Client: The target is the core-binding (CB) domain-containing protein from Streptomyces rapamycinicus, possibly just one domain of it: MGPGLALSVFVTALSEKWPVLERHERAAEWLQIGLDLGRAPRTIDAYARGLSEFLLACERDGIDPEGANRSHVASFVGELRTQLPLPVR

The starting antibody Fv, with heavy (HC) and light (LC) chains each numbered sequentially, is: VH: EVKLVESGGGLVQPGGSLKLSCATSGFTFSKAILYWVRQNSEKRLEWVAFINNKASFIFYADIVKGRFTISRDNAKNTLYLQMSRLKSEDTAMYYCTRQEVRITDEDVQIVGFSDWGQGTLVTVSA VL: DIQMTQTTSSLSASLGDRVTISCRASQDISKSLNWYQQKPDGTVKLLIFYTSDLYSGVPSRFSGSGSGTDYSLTISNLEQEDIATYFCQQYYGDTWTFGGGTKLEIL

Backbone model:
Amino acid sequence: MGPGLALSVFVTALSEKWPVLERHERAAEWLQIGLDLGRAPRTIDAYARGLSEFLLACERDGIDPEGANRSHVASFVGELRTQLPLPVR
Amino acid sequence: EVKLVESGGGLVQPGGSLKLSCATSGFTFSKAILYWVRQNSEKRLEWVAFINNKASFIFYADIVKGRFTISRDNAKNTLYLQMSRLKSEDTAMYYCTRQEVRITDEDVQIVGFSDWGQGTLVTVSA
Amino acid sequence: DIQMTQTTSSLSASLGDRVTISCRASQDISKSLNWYQQKPDGTVKLLIFYTSDLYSGVPSRFSGSGSGTDYSLTISNLEQEDIATYFCQQYYGDTWTFGGGTKLEIL
């Protein structure tokens, strides 16, 4: 399942800021997971920054981010969520 | 000055084909996010097709999927819409639009359809 | 698809008036909403993006507000040049959709 129109526009824009996102085909899917967990669109920049740092670390260390074990991926996504601004209540 | 000029509209019979062009100037075309948007006789606006700067994302409205193809020629600064198997409900004014996106240290802002051409009329009638 | 509803299709007002145009989304769109002006000659311009952010060159008498499913555009001190049709548009979902438009006429 590919990204929708809104996320594709965000990924296009974010890839200008963080080029590593273009080097990983599933970056849009990983950003969508964070967005689907109820976060406002304006926090996607912070989420993209964290994902980019993770992907750069994977490239540096020779780790396949798609092959990372489930607990690695879930922990990283969880950390990105706690670093994002809280939703307006 | 940003300029978008659509051409290629006209009268076609149902089942026919037509290719629209959008000549552009005043911005870096190769970085632009571009759309076709149409307005029918009831004045309703509908998004039709999307293509990002590198053509790595291409999307269509469900009603045109499989019949329309969006493309871009960065050497000519021109956006295209190839329309095939045209139906009466495709009758509309077709606009070429550019979406501005603003990138700041704090945020990415989707500005919306910041620039519109004048439109080109497509009429599908027997 | 997220449906955008502008229940008022036509509105009349006098020069100098304040008018409010409403737009309702079929689901929460998290303020991902734009407003466009289409002049009688067909020219379309962006007025407001992200609910309330005024686009460059747009007069400050235009303002937007809203959250969740309910959004509005307010035009203060109406001028002759404000004769136009106003469309809202959401960019939250997998597809982007417009409201049906509100035509503003000046008496």

Consultant: Every structure and effect here is a prediction; none comes from measurement.

Client: What does HC T104I with LC W96D do?

Consultant: It ranks about the same, so the starting design remains the current lead. Neither can be placed reliably on the target, leaving no contacts to interpret.

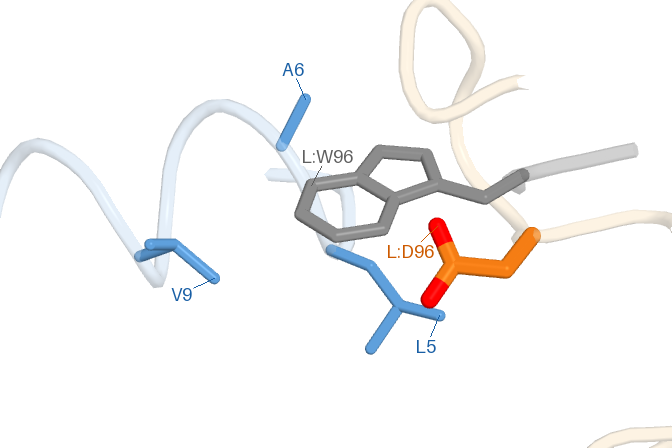
LC W96D near target Leu5, Ala6 and Val9, with the old side chain gray, the new one orange and target residues blue. Only one of the repeated predictions is pictured each time, with dashes for its possible hydrogen bonds; some don't hold up in repeat predictions, and the text doesn't count them.

Client: And LC D53G?

Consultant: That brings a large predicted gain and becomes the current lead. The antibody now has a defined binding position, yet Gly53 in CDR-L2 makes no lasting target contact. Removing a charge or freeing the backbone may help, but the contacts don't explain it.

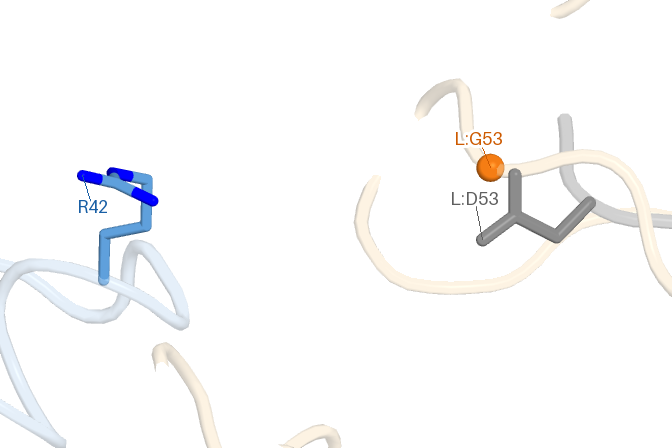
LC D53G with target Arg42.

Client: What about HC K54L/F57Y with LC D94T?

Consultant: Predicted binding is far weaker, and the placement becomes uncertain. In the current lead's CDR-H2, Lys54 forms a salt bridge with target Glu22, and Phe57 rests against target Pro3, Ser8 and Val11. LC Asp94 grazes target Gly4 and Leu5. Leucine cannot keep that salt bridge, though any of these mutations could be responsible.

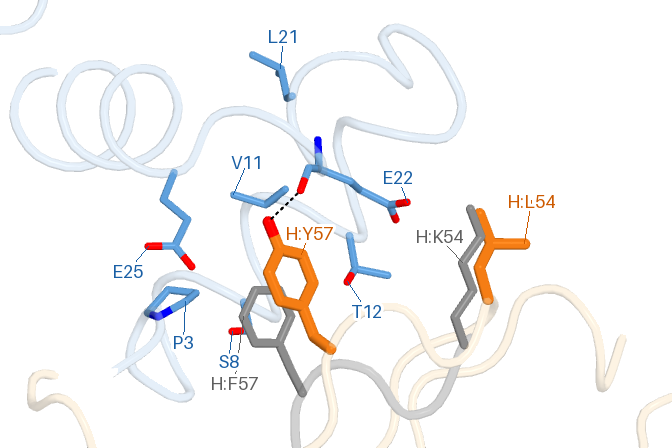
HC K54L/F57Y with target Pro3, Ser8, Val11 and Glu22.

Client: How does HC Q99I/Q109I with LC D94L fare?

Consultant: It ranks far worse. HC Ile99 fits closer to target Val9 than glutamine does, and LC Leu94 gains a backbone hydrogen bond with target Leu5. However, HC positions 107 and 109 leave target Pro41, and LC Tyr50 leaves target Arg39. Gains on one patch may come at the other's expense.

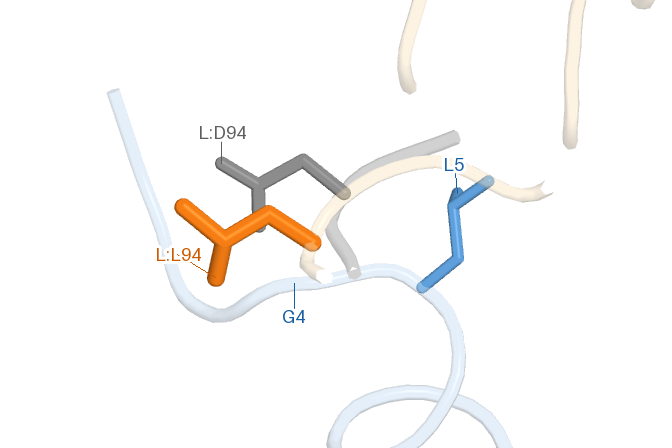
LC D94L beside target Gly4 and Leu5.

Client: Suppose we take HC F57R with LC S32K/Y92H?

Consultant: That is expected to reduce affinity greatly. Salt bridges appear from HC Arg57 to target Glu22 and Glu25, and from LC Lys32 to target Asp36. But HC Lys54 loses its own bridge, and hydrogen bonds vanish between HC Asn52 and target Thr12, and between the LC position 92 backbone and target Arg39. The new charge pairs apparently don't compensate.

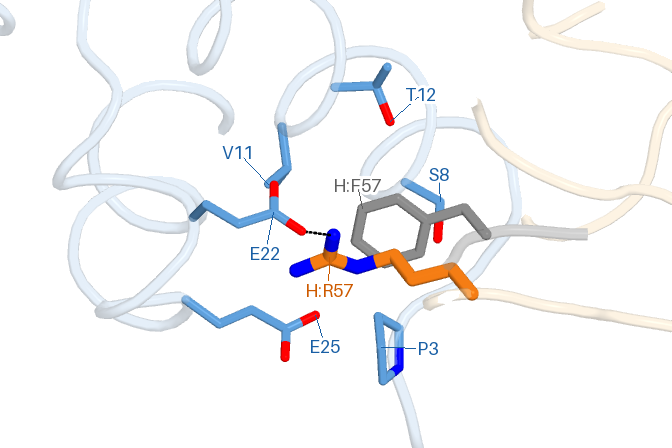
HC F57R with target Ser8, Val11, Glu22 and Glu25.

Client: And HC T104S with LC S32Y?

Consultant: The pair gives a predicted loss. In CDR-L1, Ser32 only brushes target Arg39, whereas tyrosine lies against Phe10 and Arg39 and hydrogen-bonds to the latter's backbone. HC Ser104 keeps the backbone bond to target Lys17. Elsewhere, HC Phe57 leaves target Pro3 and HC Asp107 leaves target Pro41 and Arg42, which may outweigh the additions.

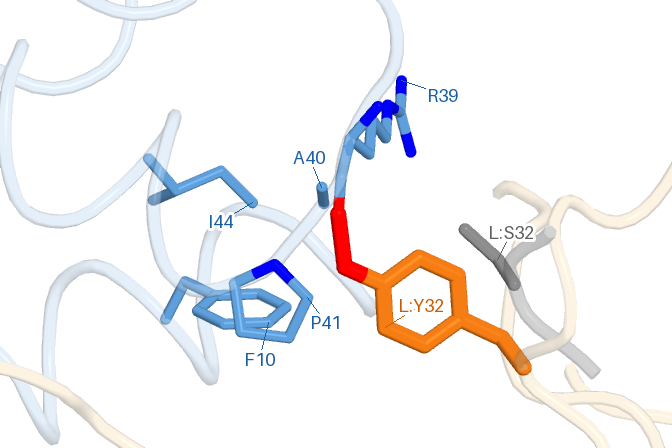
LC S32Y with target Phe10, Arg39 and Pro41.

Client: What happens with HC N53S and LC Y91F?

Consultant: This mutant ranks far worse and has no dependable placement. Both original residues make only glancing contact, HC Asn53 with target Thr12 and LC Tyr91 with target Ala6, Phe10 and Arg39. They might support loop shape; their contacts alone don't explain the drop.

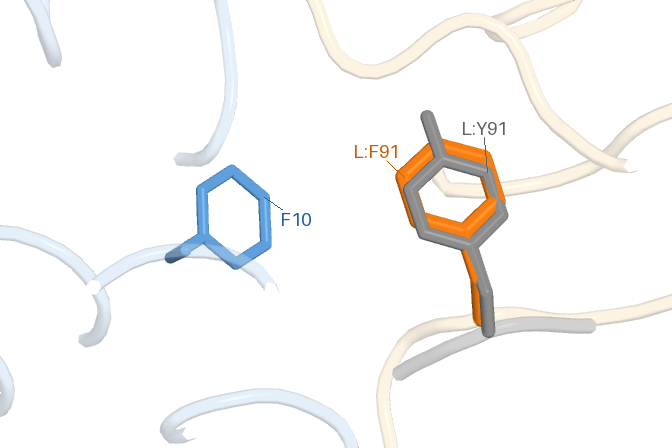
LC Y91F near target Phe10, with the mutant laid onto the current lead's pose.

Client: HC D107P on its own?

Consultant: It is expected to enhance affinity and becomes the current lead. Proline in CDR-H3 keeps aspartate's contacts with target Pro41 and Arg42 and adds Asp45. HC Val108 now meets target Lys17 and Trp18 and bonds through its backbone to Asp45, although HC Thr104 and Asp105 lose backbone hydrogen bonds. Proline may stiffen the loop usefully while removing a negative charge near target Asp45.

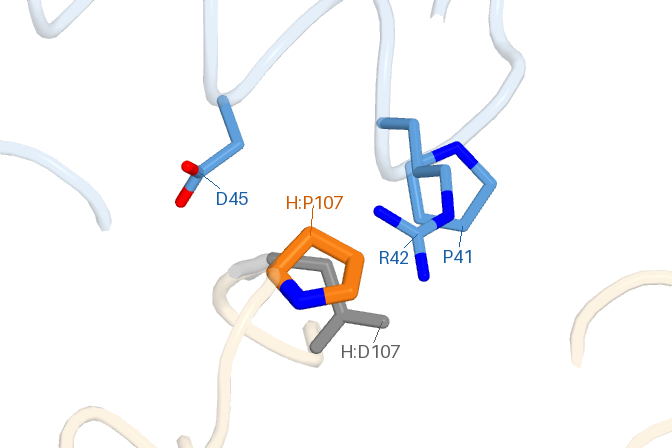
HC D107P with target Pro41, Arg42 and Asp45.

Client: How about HC S56R/V101Y with LC W96Y?

Consultant: Predicted binding is stronger, and all three carry forward. HC Tyr101 retains valine's contact with target Ala13, and this longer, hydroxyl-bearing residue also hydrogen-bonds to Glu16. HC Arg56 skims target Val11, Glu22 and Glu25, where serine has no stable contact. The smaller LC Tyr96 keeps target Leu5 and Ala6 but gives up Val9, which HC Ile110 picks up. No single mutation can take the credit.

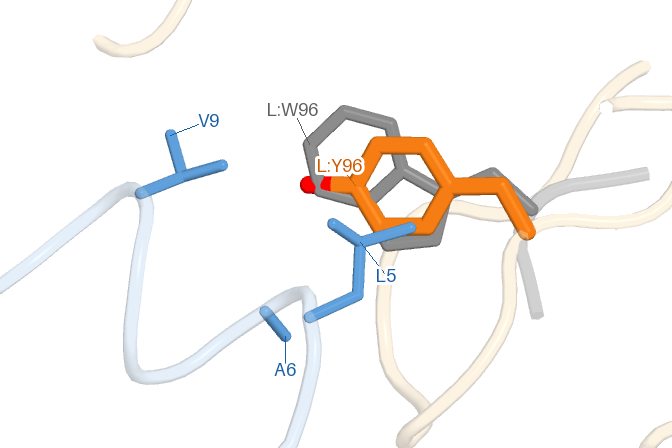
LC W96Y with target Leu5, Ala6 and Val9.

Client: What does HC K31E do?

Consultant: It ranks worse. Lys31 in CDR-H1 forms a salt bridge with target Glu16, while glutamate holds no contact. The reversal probably turns attraction into repulsion. The backbone bond between LC Gly93 and target Ala6 also disappears.

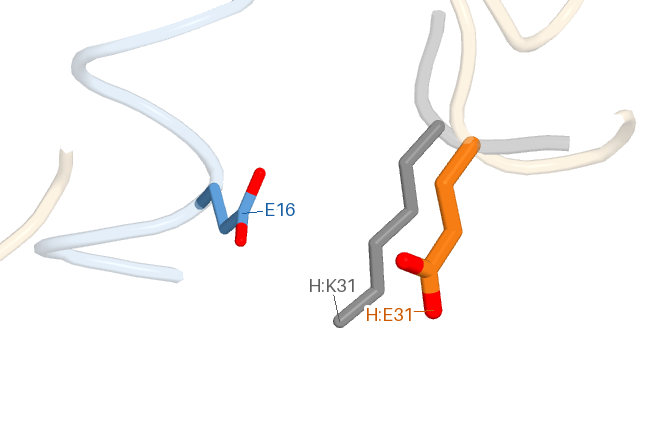
HC K31E with target Glu16.

Client: And HC I33H/N53S with LC T95I?

Consultant: There is a large predicted loss, with no clear binding position. In the current lead, HC Ile33 sits against target Val9 and Thr12, while HC Asn53 and LC Thr95 lightly touch target Thr12 and Leu5, respectively. A polar histidine may suit that surface poorly. N53S is also suspect, since both mutants containing it lose their placement, but neither isolates it.

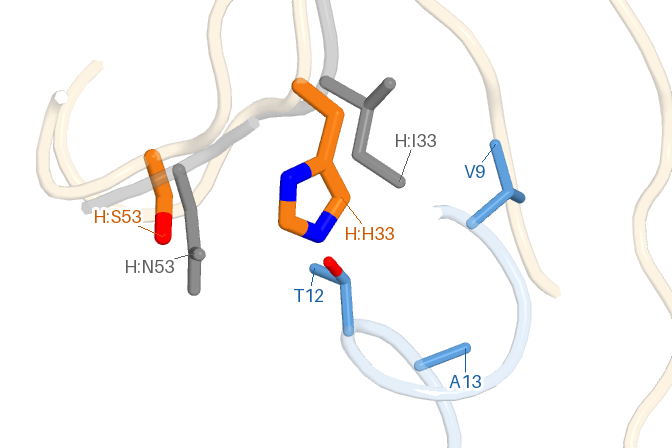
HC I33H/N53S near target Val9, Thr12 and Ala13, with the mutant laid onto the current lead's pose.

Client: What about HC F59L with LC S32Y?

Consultant: This ranks better and becomes the current lead. In CDR-H2, Leu59 keeps phenylalanine's contacts with target Gly4 and Leu5 but drops Pro3 and Ser8. LC Tyr32 again covers target Phe10 and Arg39 and bonds to the Arg39 backbone. Because S32Y also appears in a losing mutant, its value may depend on the accompanying mutations, or the gain may come from F59L.

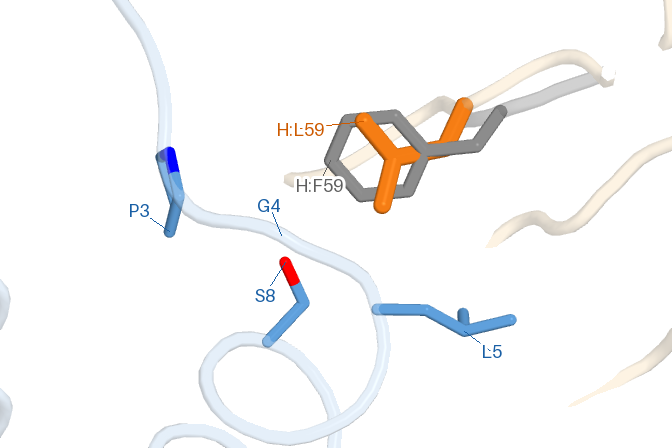
HC F59L with target Pro3, Gly4, Leu5 and Ser8.

Client: HC Y101M with LC S30R?

Consultant: Predicted binding is much weaker. HC Met101 touches target Thr12 and Ala13 but loses tyrosine's hydrogen bond to Glu16, although HC Asn53 gains one there. LC Arg30 trades a faint contact with target Arg39 for one with Ala40, and LC Tyr92 loses its backbone bond to target Arg39. Either disruption could matter.

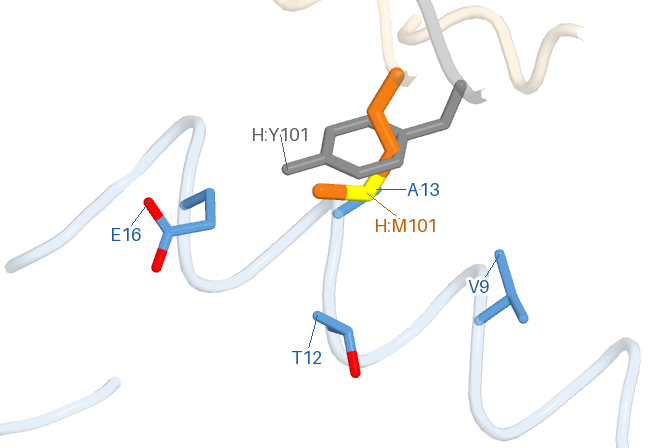
HC Y101M with target Thr12, Ala13 and Glu16.

Client: And LC S30T?

Consultant: Predicted affinity is essentially unchanged, so serine stays. Both small hydroxyl residues merely graze target Arg39, and the extra methyl seems to add nothing.

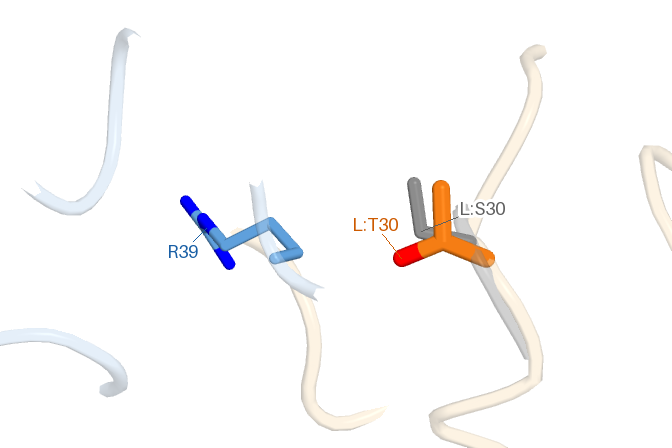
LC S30T beside target Arg39.

Client: How does HC I110L with LC Y32F/D94S fare?

Consultant: It is expected to reduce affinity. HC Leu110 preserves the contacts with target Val9 and Phe10. LC Phe32 keeps the ring packing but lacks the hydroxyl that bonds to the target Arg39 backbone. LC Ser94 retains the backbone bond with target Leu5 but loses Gly4. The missing hydroxyl is a plausible cause, though not an isolated one.

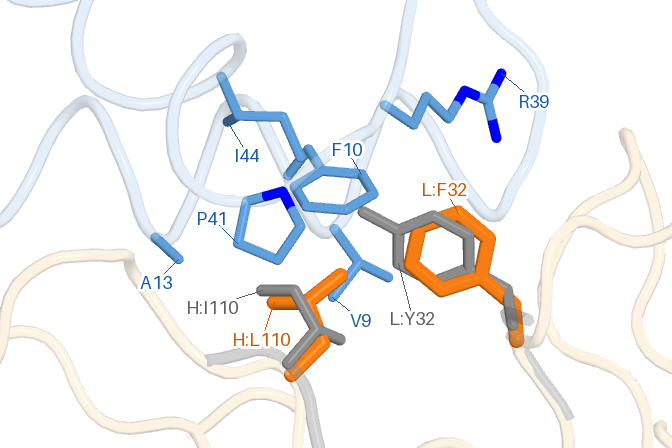
LC Y32F and HC I110L with target Val9, Phe10 and Arg39.

Client: Which design is best overall?

Consultant: The one carrying HC S56R/F59L/V101Y/D107P and LC S32Y/D53G/W96Y. It ranks far better than the start, with a confidently predicted interface: VH: EVKLVESGGGLVQPGGSLKLSCATSGFTFSKAILYWVRQNSEKRLEWVAFINNKARFILYADIVKGRFTISRDNAKNTLYLQMSRLKSEDTAMYYCTRQEYRITDEPVQIVGFSDWGQGTLVTVSA VL: DIQMTQTTSSLSASLGDRVTISCRASQDISKYLNWYQQKPDGTVKLLIFYTSGLYSGVPSRFSGSGSGTDYSLTISNLEQEDIATYFCQQYYGDTYTFGGGTKLEIL

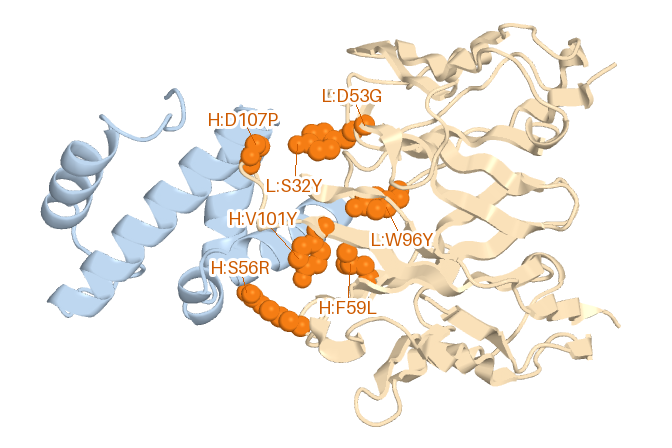
The whole final complex, with the target pale blue, the binder pale orange and side chains that differ from the start as orange spheres.

Client: So what does this target want from a binder?

Consultant: The predictions favor hydrophobic and aromatic side chains along the helix bearing target Leu5, Val9 and Phe10. HC Ile33, Tyr35, Trp47, Phe50, Phe57, Leu59 and Ile110 supply them, with LC Tyr96. Around target Arg39 and Pro41 they favor rings: LC Tyr32, Tyr50 and Tyr92, and HC Pro107.

Polar contacts complete the modelled interface. HC Asn52, Lys54, Tyr101 and Glu106 pair with target Thr12, Glu22, Glu16 and Arg49, respectively, while LC Gly93 and Asp94 bond backbone to backbone with target Ala6 and Leu5. Among the gains, only LC Gly53 and HC Pro107 are supported by single mutations.

The predictions disfavor glutamate at HC position 31, near target Glu16. With less certainty, since those mutations come in groups, they also disfavor stripping tyrosine hydroxyls, replacing HC Ile33 or Asn53, and trading established packing and hydrogen bonds for new salt bridges.